The target is the uncharacterized protein MJ0448 from Methanocaldococcus jannaschii.

Target sequence: MIKILVDNTAYKKFFAQHGFSALIEINNKRILFDAGQNSITLRENLRLFNEKEGFDYIVLSHGHYDHCDGLKYVIENDLINGKVIAHKDAFLDKYAGNRYIGIDEEIKEYLLKKADLEIIEEPYKIDKDIIVSGYVPREYEYEMEEFQCIKDGKRVKDEVNDDMFLIAKGILITGCSHSGIINVVEYGKKLSEIKGVLGGFHLVGVSDNYLNRIVDYFKSQDFWIMPMHCTGFKALTKLSQLNNFVYGHVGKIIGI

Starting nanobody, numbered sequentially: QVQLVESGGGMVQPGGSLRLSCAASGFTFSDYAMSWVRRAPGKGPEWVSTISYSGGSTTYADSVKGRFTISRDNAKNTLYLQMNSLKPEDTALYYCARDEIYFESGFDYWGQGTQVTVSS

The predicted pose of the binder on its target:
Amino acid sequence: MIKILVDNTAYKKFFAQHGFSALIEINNKRILFDAGQNSITLRENLRLFNEKEGFDYIVLSHGHYDHCDGLKYVIENDLINGKVIAHKDAFLDKYAGNRYIGIDEEIKEYLLKKADLEIIEEPYKIDKDIIVSGYVPREYEYEMEEFQCIKDGKRVKDEVNDDMFLIAKGILITGCSHSGIINVVEYGKKLSEIKGVLGGFHLVGVSDNYLNRIVDYFKSQDFWIMPMHCTGFKALTKLSQLNNFVYGHVGKIIGI
Amino acid sequence: QVQLVESGGGMVQPGGSLRLSCAASGFTFSDYAMSWVRRAPGKGPEWVSTISYSGGSTTYADSVKGRFTISRDNAKNTLYLQMNSLKPEDTALYYCARDEIYFESGFDYWGQGTQVTVSS
């Protein structure tokens, strides 16, 4: 089962927040994919799902605050039962213009010093049905928001090399697809058969030409899509017209 | 008003087969995961099987795995349970249930049930 815990849109009594989080529960494993932006939203949506148990794995899609800073709740309540999986660049100081957008410093310090942290670059199998991508190769042209990070004391362009996805029984889960959603899906196809794609496609603010290319790409696919979070309203209005579109929100449950 | 009406029960010999149906009305059937639950004489409810809202994912209790197949037809608002290789311990009242995604780990609506009796 996959449960959407945090998204910009919520169903009925659930709480919406800018960010993303999903709970994956298969093969007696509980995996938290991202944690959203804050403790309150993650806590309340877990409570509304009656989810009380800790997590065997935590997977960070990338090192942005709206995917990681809900981990404050998880840490403070001793809900980490096993490994935290991330790319090393998730822990860089990250910026959009002058605004810090990286992981909260207390959370970052805990993860680096106290957690059972598994740093990956290559595909990592949690089990036969669950793969974390590692670094996503950039083989197809894509548009990306301009980000910066600090490397060796210098502010440089951030390619977001820490962007990763998870596949659970053919369902691809992505945080924001900062690698480009076509790159995410095409790499996912090399790792597994794909039955569905859910999460943030990061199409907010992209050119009309690029958006039309993305719509045409998904029109030709035989799997469903559930774009959420950073996909953007304009992109959603176009993608929602595809036969394989599924509406996503907090409170959604996907059977696997 | 939400209604779930089960049918297809009856008496059958061990090793036989039955197909249960559940007609749903009063809600958007394709928005909900659906389950079969059974109650044997003198016992509490036992979860049998669940199917996702689209039909793309199915799960089964260990006691029925490999013998029972859950399916749905969203165009006809109908849930099915194909029951093969039936055993005396499968004797129960079978309920169709709408799966609830909120804190209640149960079902918010179910039907009157259909009786399945497996005896020689």
């Amino acid at each position: 089962m996959i449960k959407i815990l945090v998204d910009n849109t919520a169903y009925k009594k659930f709480f919406a927040q800018h960010g993303f989080s999903a709970l994956i529960e298969i093969n007696n494993k509980r995996i938290l994919f991202d944690a959203g932006q804050n403790s309150i939203t993650l806590r309340e949506n877990l409570r509304l799902f009656n989810e009380k148990e800790g997590f065997d794995y935590i997977v960070l899609s990338h090192g942005h605050y709206d995917h990681c800073d809900g981990l404050k709740y998880v840490i403070e309540n001793d809900l980490i039962n096993g490994k935290v999986i991330a790319h090393k660049d998730a822990f860089l100081d990250k910026y959009a213009g002058n605004r810090y957008i990286g992981i909260d410093e207390e959370i970052k310090e805990y993860l680096l010093k106290k957690a059972d942290l598994e740093i990956i670059e290559e595909p990592y199998k949690i089990d036969k049905d669950i793969i974390v991508s590692g670094y996503v190769p950039r083989e197809y042209e894509y548009e990306m928001e301009e980000f910066q990070c600090i490397k060796d004391g210098k502010r440089v362009k951030d390619e977001v090399n820490d962007d990763m996805f998870l596949i659970a029984k053919g369902i691809l889960i992505t945080g924001c697809s900062h690698s480009g959603i076509i790159n995410v899906v095409e790499y996912g196809k090399k790792l597994s058969e794909i039955k569905g794609v859910l999460g943030g496609f990061h199409l907010v603010g992209v050119s009309d030409n690029y958006l039309n290319r993305i719509v045409d790409y998904f029109k030709s696919q035989d799997f469903w899509i559930m774009p959420m979070h950073c996909t953007g309203f304009k992109a959603l209005t176009k993608l929602s017209q595809l036969n394989n579109f599924v509406y996503g929100h907090v409170g959604k449950i996907i059977g696997i | 008003q939400v209604q779930l009406v089960e049918s297809g029960g009856g008496m059958v010999q061990p090793g036989g087969s039955l197909r249960l149906s559940c007609a749903a009305s009063g809600f958007t059937f394709s928005d909900y995961a659906m389950s079969w639950v059974r109650r044997a004489p003198g016992k509490g409810p036992e979860w049998v099987s669940t199917i996702s809202y689209s039909g793309g994912s199915t799960t089964y209790a260990d006691s029925v795995k490999g013998r029972f197949t859950i399916s749905r037809d969203n165009a006809k608002n109908t849930l099915y349970l194909q029951m093969n290789s039936l055993k005396p311990e499968d004797t129960a009242l079978y309920y169709c249930a709408r799966d609830e995604i909120y804190f209640e780990s149960g079902f918010d609506y179910w039907g009157q049930g259909t009786q399945v009796t497996v005896s020689s």

All structures, and the effects of all sequence changes, are computational predictions rather than measurements.

## Design 1: positions 59 and 101

The starting nanobody is the first template. Changing its Thr59 to Ser in CDR2 and Ile101 to Val in CDR3 has no predicted effect. Neither sequence is placed reliably on the target, and the template stays.

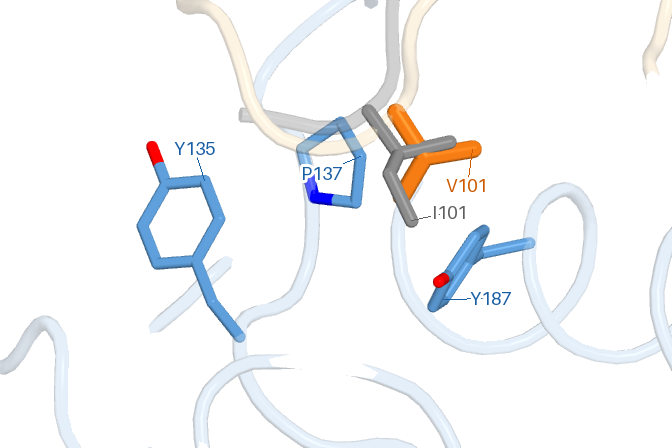
Ile101 to Val near target Tyr135, Pro137 and Tyr187, with the template overlaid on the new pose (old side chain gray, new orange, target residues blue). These views use one predicted model apiece and draw its polar contacts as dashes; the text counts only contacts that most of the models share.

## Design 2: position 59

Thr59 to Asp is expected neither to help nor to hurt. The added negative charge leaves the binding mode undefined and is not kept.

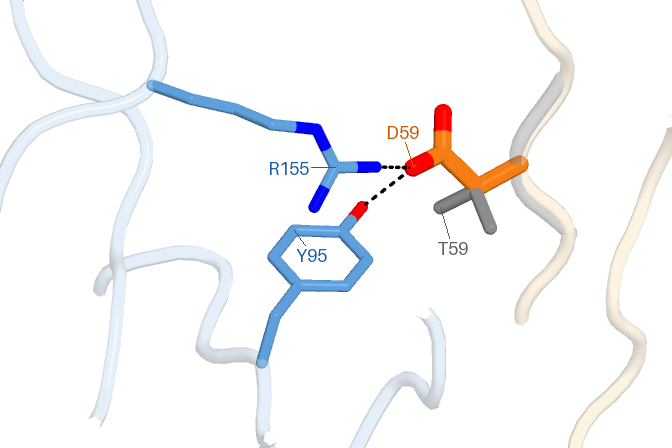
Thr59 to Asp, overlaid on the new pose near target Tyr95 and Arg155.

## Design 3: positions 59 and 103

For Thr59 to Ser with Phe103 to Gly, the predicted effect is again neutral. Removing the CDR3 ring yields no dependable placement, so the template is unchanged.

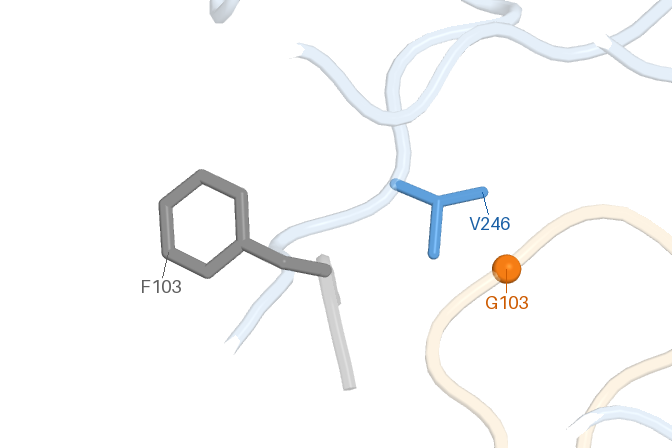
Phe103 to Gly, overlaid on the new pose near target Val246.

## Design 4: all three loops

Together, Thr28 to Tyr, Ser30 to Asp, Ala33 to Arg, Tyr53 to Trp and Tyr102 to Trp are predicted to stabilize the complex greatly. This design becomes the template.

A defined interface now appears. In CDR1, Tyr28 rests against target Ile40, and Asp30 forms a salt bridge with target Lys72. Binder Arg33 lies against target Tyr65 and hydrogen-bonds to the backbone of target Tyr100, despite the nearby positive charge of target Arg99.

Tryptophan offers both a broad packing surface and a hydrogen-bond donor. Binder Trp53 bonds to target Asp69 and contacts target Lys72, Asp104 and Ile107, while binder Trp102 bonds to target His18 and contacts target Asp66, Ile101 and Phe147. No single change can be credited.

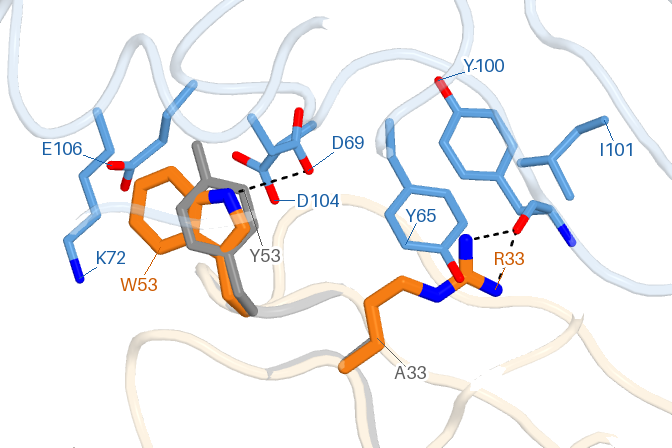
Tyr53 to Trp and Ala33 to Arg, overlaid on the new pose among target Tyr65, Asp69, Lys72, Tyr100 and Asp104.

## Design 5: positions 28, 54, 102 and 107

Tyr28 to Leu, Ser54 to Lys, Trp102 to Tyr and Phe107 to Tyr have a strongly negative predicted effect and are discarded. Reliable placement is lost. In the template, Ser54 hydrogen-bonds to target Asp104, and Phe107 lies against target Arg99. Lysine may be too long for the serine's site despite its acidic neighbors, and tyrosine may not fill the space of Trp102.

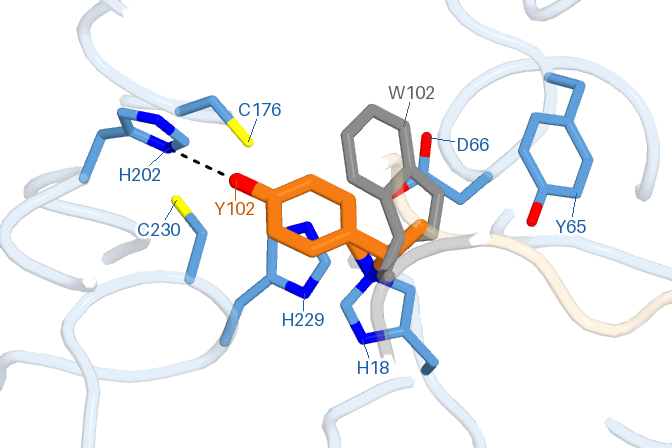
Trp102 to Tyr, with target His18, Tyr65, Asp66, His202 and His229.

## Design 6: positions 30, 31, 50, 53 and 99

Combining Asp30 to Trp, Asp31 to Tyr, Thr50 to Tyr, Trp53 to Asn and Asp99 to Tyr is expected to hurt severely, and the template stays. The binder has no settled position. It gives up the salt bridges from Asp30 and Asp31 to target Lys72 and from Asp99 to target Arg99, along with the Trp53 ring. Any of these losses, or the added bulk, could be responsible.

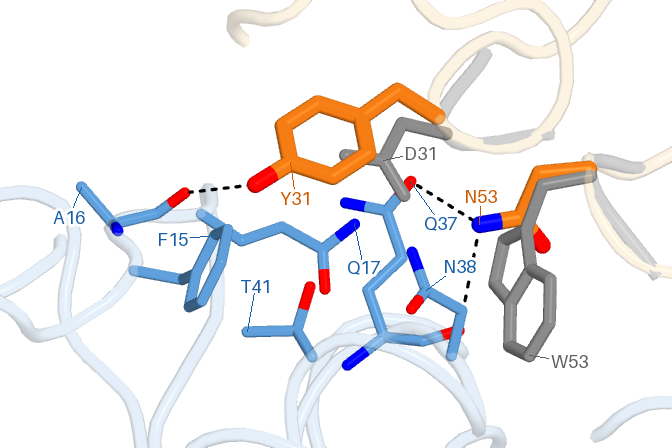
Asp31 to Tyr and Trp53 to Asn, overlaid on the new pose near target Phe15, Gln17, Gln37 and Asn38.

## Design 7: loops and framework

Tyr28 to Thr, Thr59 to Ser, Lys65 to Glu, Ile101 to Thr and Phe103 to Tyr have a positive predicted effect, giving a new template.

Binder Thr101 and Tyr103 both hydrogen-bond to target His18, whereas Phe103 had no consistent partner. Binder Ser59 bonds to the backbone of target Tyr100, and the unchanged framework residues Tyr60 and Asp62 gain bonds to target Asn98, which binder Glu65 only grazes. These polar contacts plausibly outweigh the reduced packing at position 28.

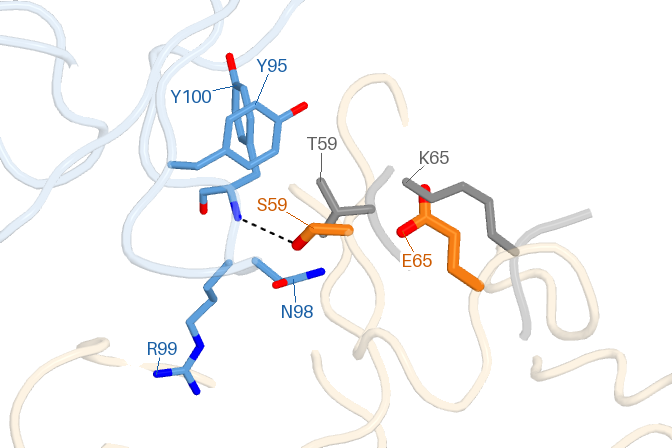
Thr59 to Ser and Lys65 to Glu, with target Tyr95, Asn98, Arg99 and Tyr100.

## Design 8: position 103

Tyr103 to Lys alone is predicted to destabilize the complex greatly and is dropped. The tyrosine bonds to target His18 and lies against it and target Val204. A flexible, charged chain apparently cannot replace that ring, and the binder's placement becomes uncertain.

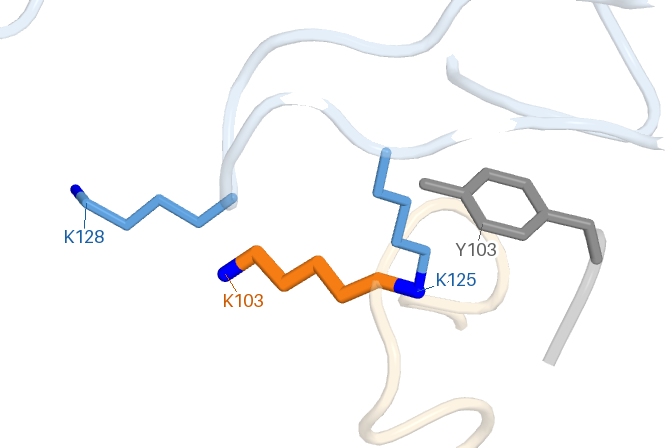
Tyr103 to Lys, overlaid on the new pose near target Lys125 and Lys128.

## Design 9: positions 28, 50 and 100

With Thr28 to Glu, Thr50 to Val and Glu100 to Gln, the predicted effect is strongly negative, so the template stands. Positions 28 and 50 remain marginal contacts. Binder Gln100 keeps a backbone bond to target Gln37 but loses the glutamate's contacts with target His18 and Tyr65, and binder Trp102 no longer meets target Arg99. Disturbance of CDR3 is a likely cause, although position 100 is not tested alone.

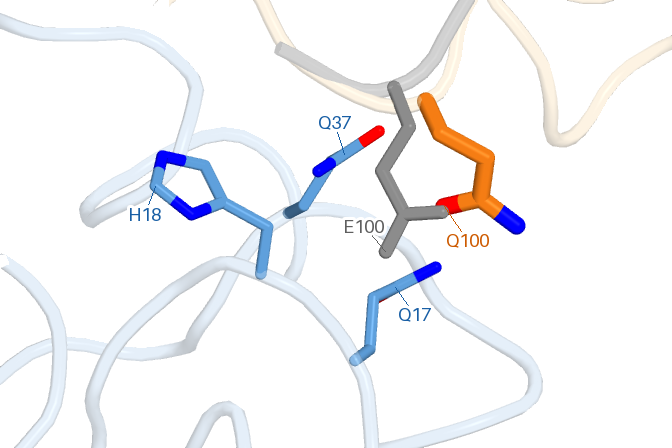
Glu100 to Gln, with target Gln17, His18 and Gln37.

## Design 10: positions 28, 33 and 50

Thr28 to Glu, Arg33 to Lys and Thr50 to Arg are expected to hurt greatly and are set aside. No clear binding mode survives. Lysine may not reproduce the bond from Arg33 to the backbone of target Tyr100, and Arg50 would bring further bulk and positive charge beside target Arg99.

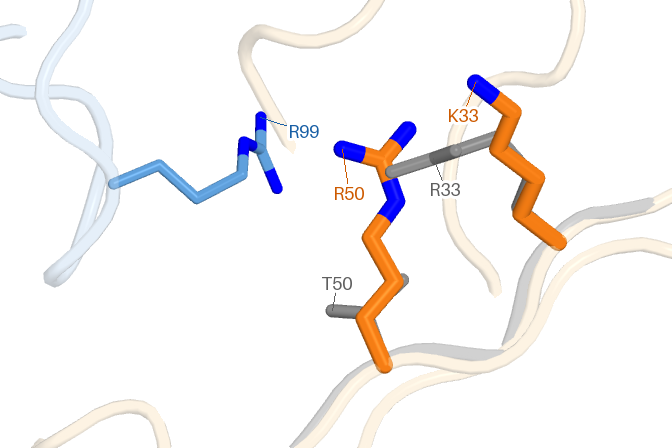
Arg33 to Lys and Thr50 to Arg, overlaid on the new pose near target Arg99.

## Design 11: positions 28 and 50

The predicted effect of Thr28 to Glu with Thr50 to Ile is probably negative, and neither is kept. Binder Glu28 gains a salt bridge with target Arg43. Binder Ile50 now presses against target Arg99, while Trp102 loses its contact there. Crowding is possible, but the contacts give no clear explanation.

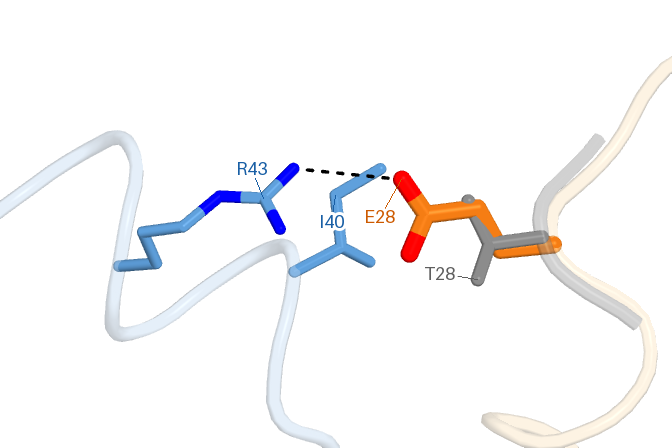
Thr28 to Glu, with target Ile40 and Arg43.

## Design 12: positions 50 and 101

Thr50 to Val and Thr101 to Val are predicted to stabilize the complex greatly, and both enter the template. Each replaces a hydroxyl with a methyl group while preserving shape. Val50 only brushes target Arg99 and Tyr100, and Val101 stays against target His18 without the threonine's hydrogen bonds. Elsewhere, binder Ser52 gains packing against target Asp104, and Ser59 bonds to the backbone of target Asn98. These modest shifts do not readily explain so large a gain.

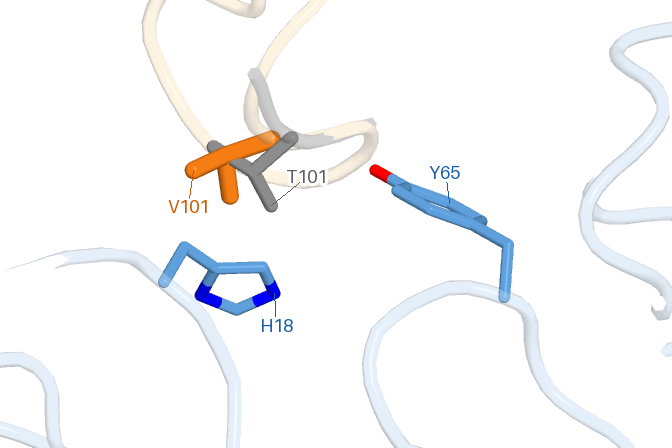
Thr101 to Val, with target His18 and Tyr65.

## Design 13: positions 28, 58 and 101

Thr28 to Glu, Thr58 to His and Val101 to Thr leave predicted stability about the same, and the template is retained. Glu28 again pairs with target Arg43, His58 scarcely reaches target Tyr100, and Thr101 recovers its bonds to target His18 and Arg99. Position 101 may therefore accept either threonine or valine, unless the other changes mask a difference.

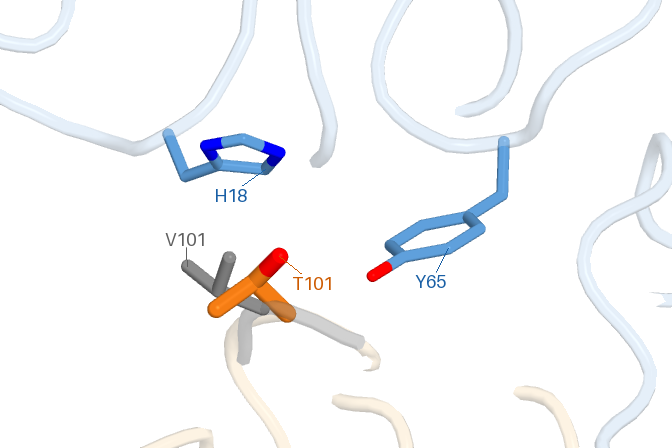
Val101 to Thr, with target His18 and Tyr65.

## Design 14: positions 28 and 32

Thr28 to Tyr with Tyr32 to His is expected to help, and both are carried forward. Tyr28 restores packing against the hydrophobic target Ile40, while His32 only skims target Asn38. Between them, binder Asp31 trades packing against target Ile40 for target Asn38 and gains a bond to the backbone of target Ser39. The benefit may come from a better-seated CDR1.

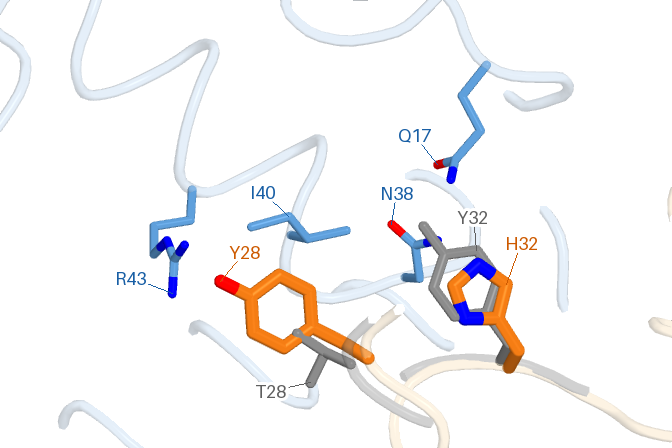
Tyr32 to His and Thr28 to Tyr, with target Gln17, Asn38, Ile40 and Arg43.

## Design 15: position 33

Arg33 to Ile has a strongly negative predicted effect and is rejected. Although it removes a like charge near target Arg99, the binder loses its defined position. Arginine's reach to target Tyr65 and its bond to the backbone of target Tyr100 apparently matter more than that repulsion.

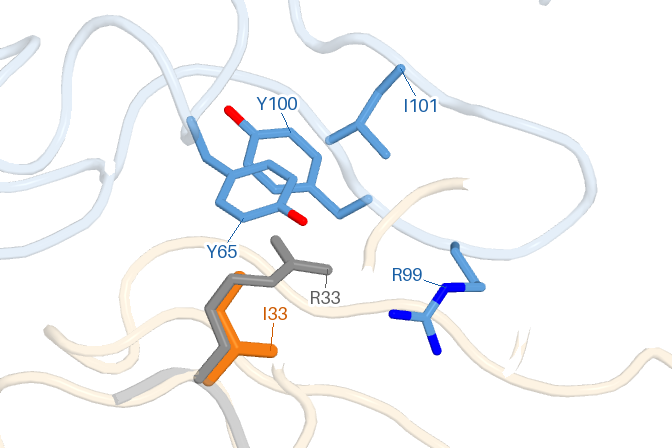
Arg33 to Ile, with target Tyr65, Arg99, Tyr100 and Ile101.

## What the predictions favor

Design 14 is the best overall, with a confidently modelled interface and far greater predicted stability than the start.

Its sequence: QVQLVESGGGMVQPGGSLRLSCAASGFYFDDHRMSWVRRAPGKGPEWVSVISWSGGSTSYADSVEGRFTISRDNAKNTLYLQMNSLKPEDTALYYCARDEVWYESGFDYWGQGTQVTVSS

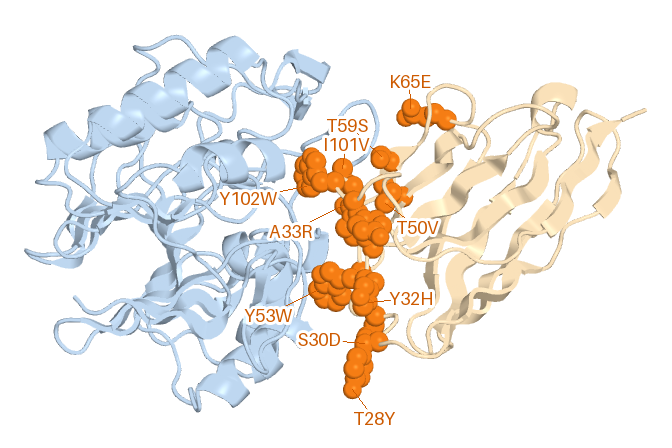
The final complex, with the target pale blue, the binder pale orange and side chains that differ from the start as orange spheres.

The predictions favor large aromatics across the binder's loops: Tyr28 against target Ile40, Trp53 beside target Lys72 and Ile107, and Trp102 among target His18, Tyr65 and Ile101. They also favor acidic residues facing basic ones, with binder Asp30 and Asp31 at target Lys72 and binder Asp99 at target Arg99. Serines suit binder positions 52 and 54, which bond to target Asp104, and 59, which bonds to the target backbone. Compact valines suit positions 50 and 101.

Single changes give the clearest support to binder Arg33 and Tyr103, although the latter is not among the final model's main contacts. The predictions disfavor isoleucine at 33 and lysine at 103. Less certainly, because the changes come in groups, they also disfavor enlarging position 50, replacing Glu100, and removing the interface tryptophans or aspartates.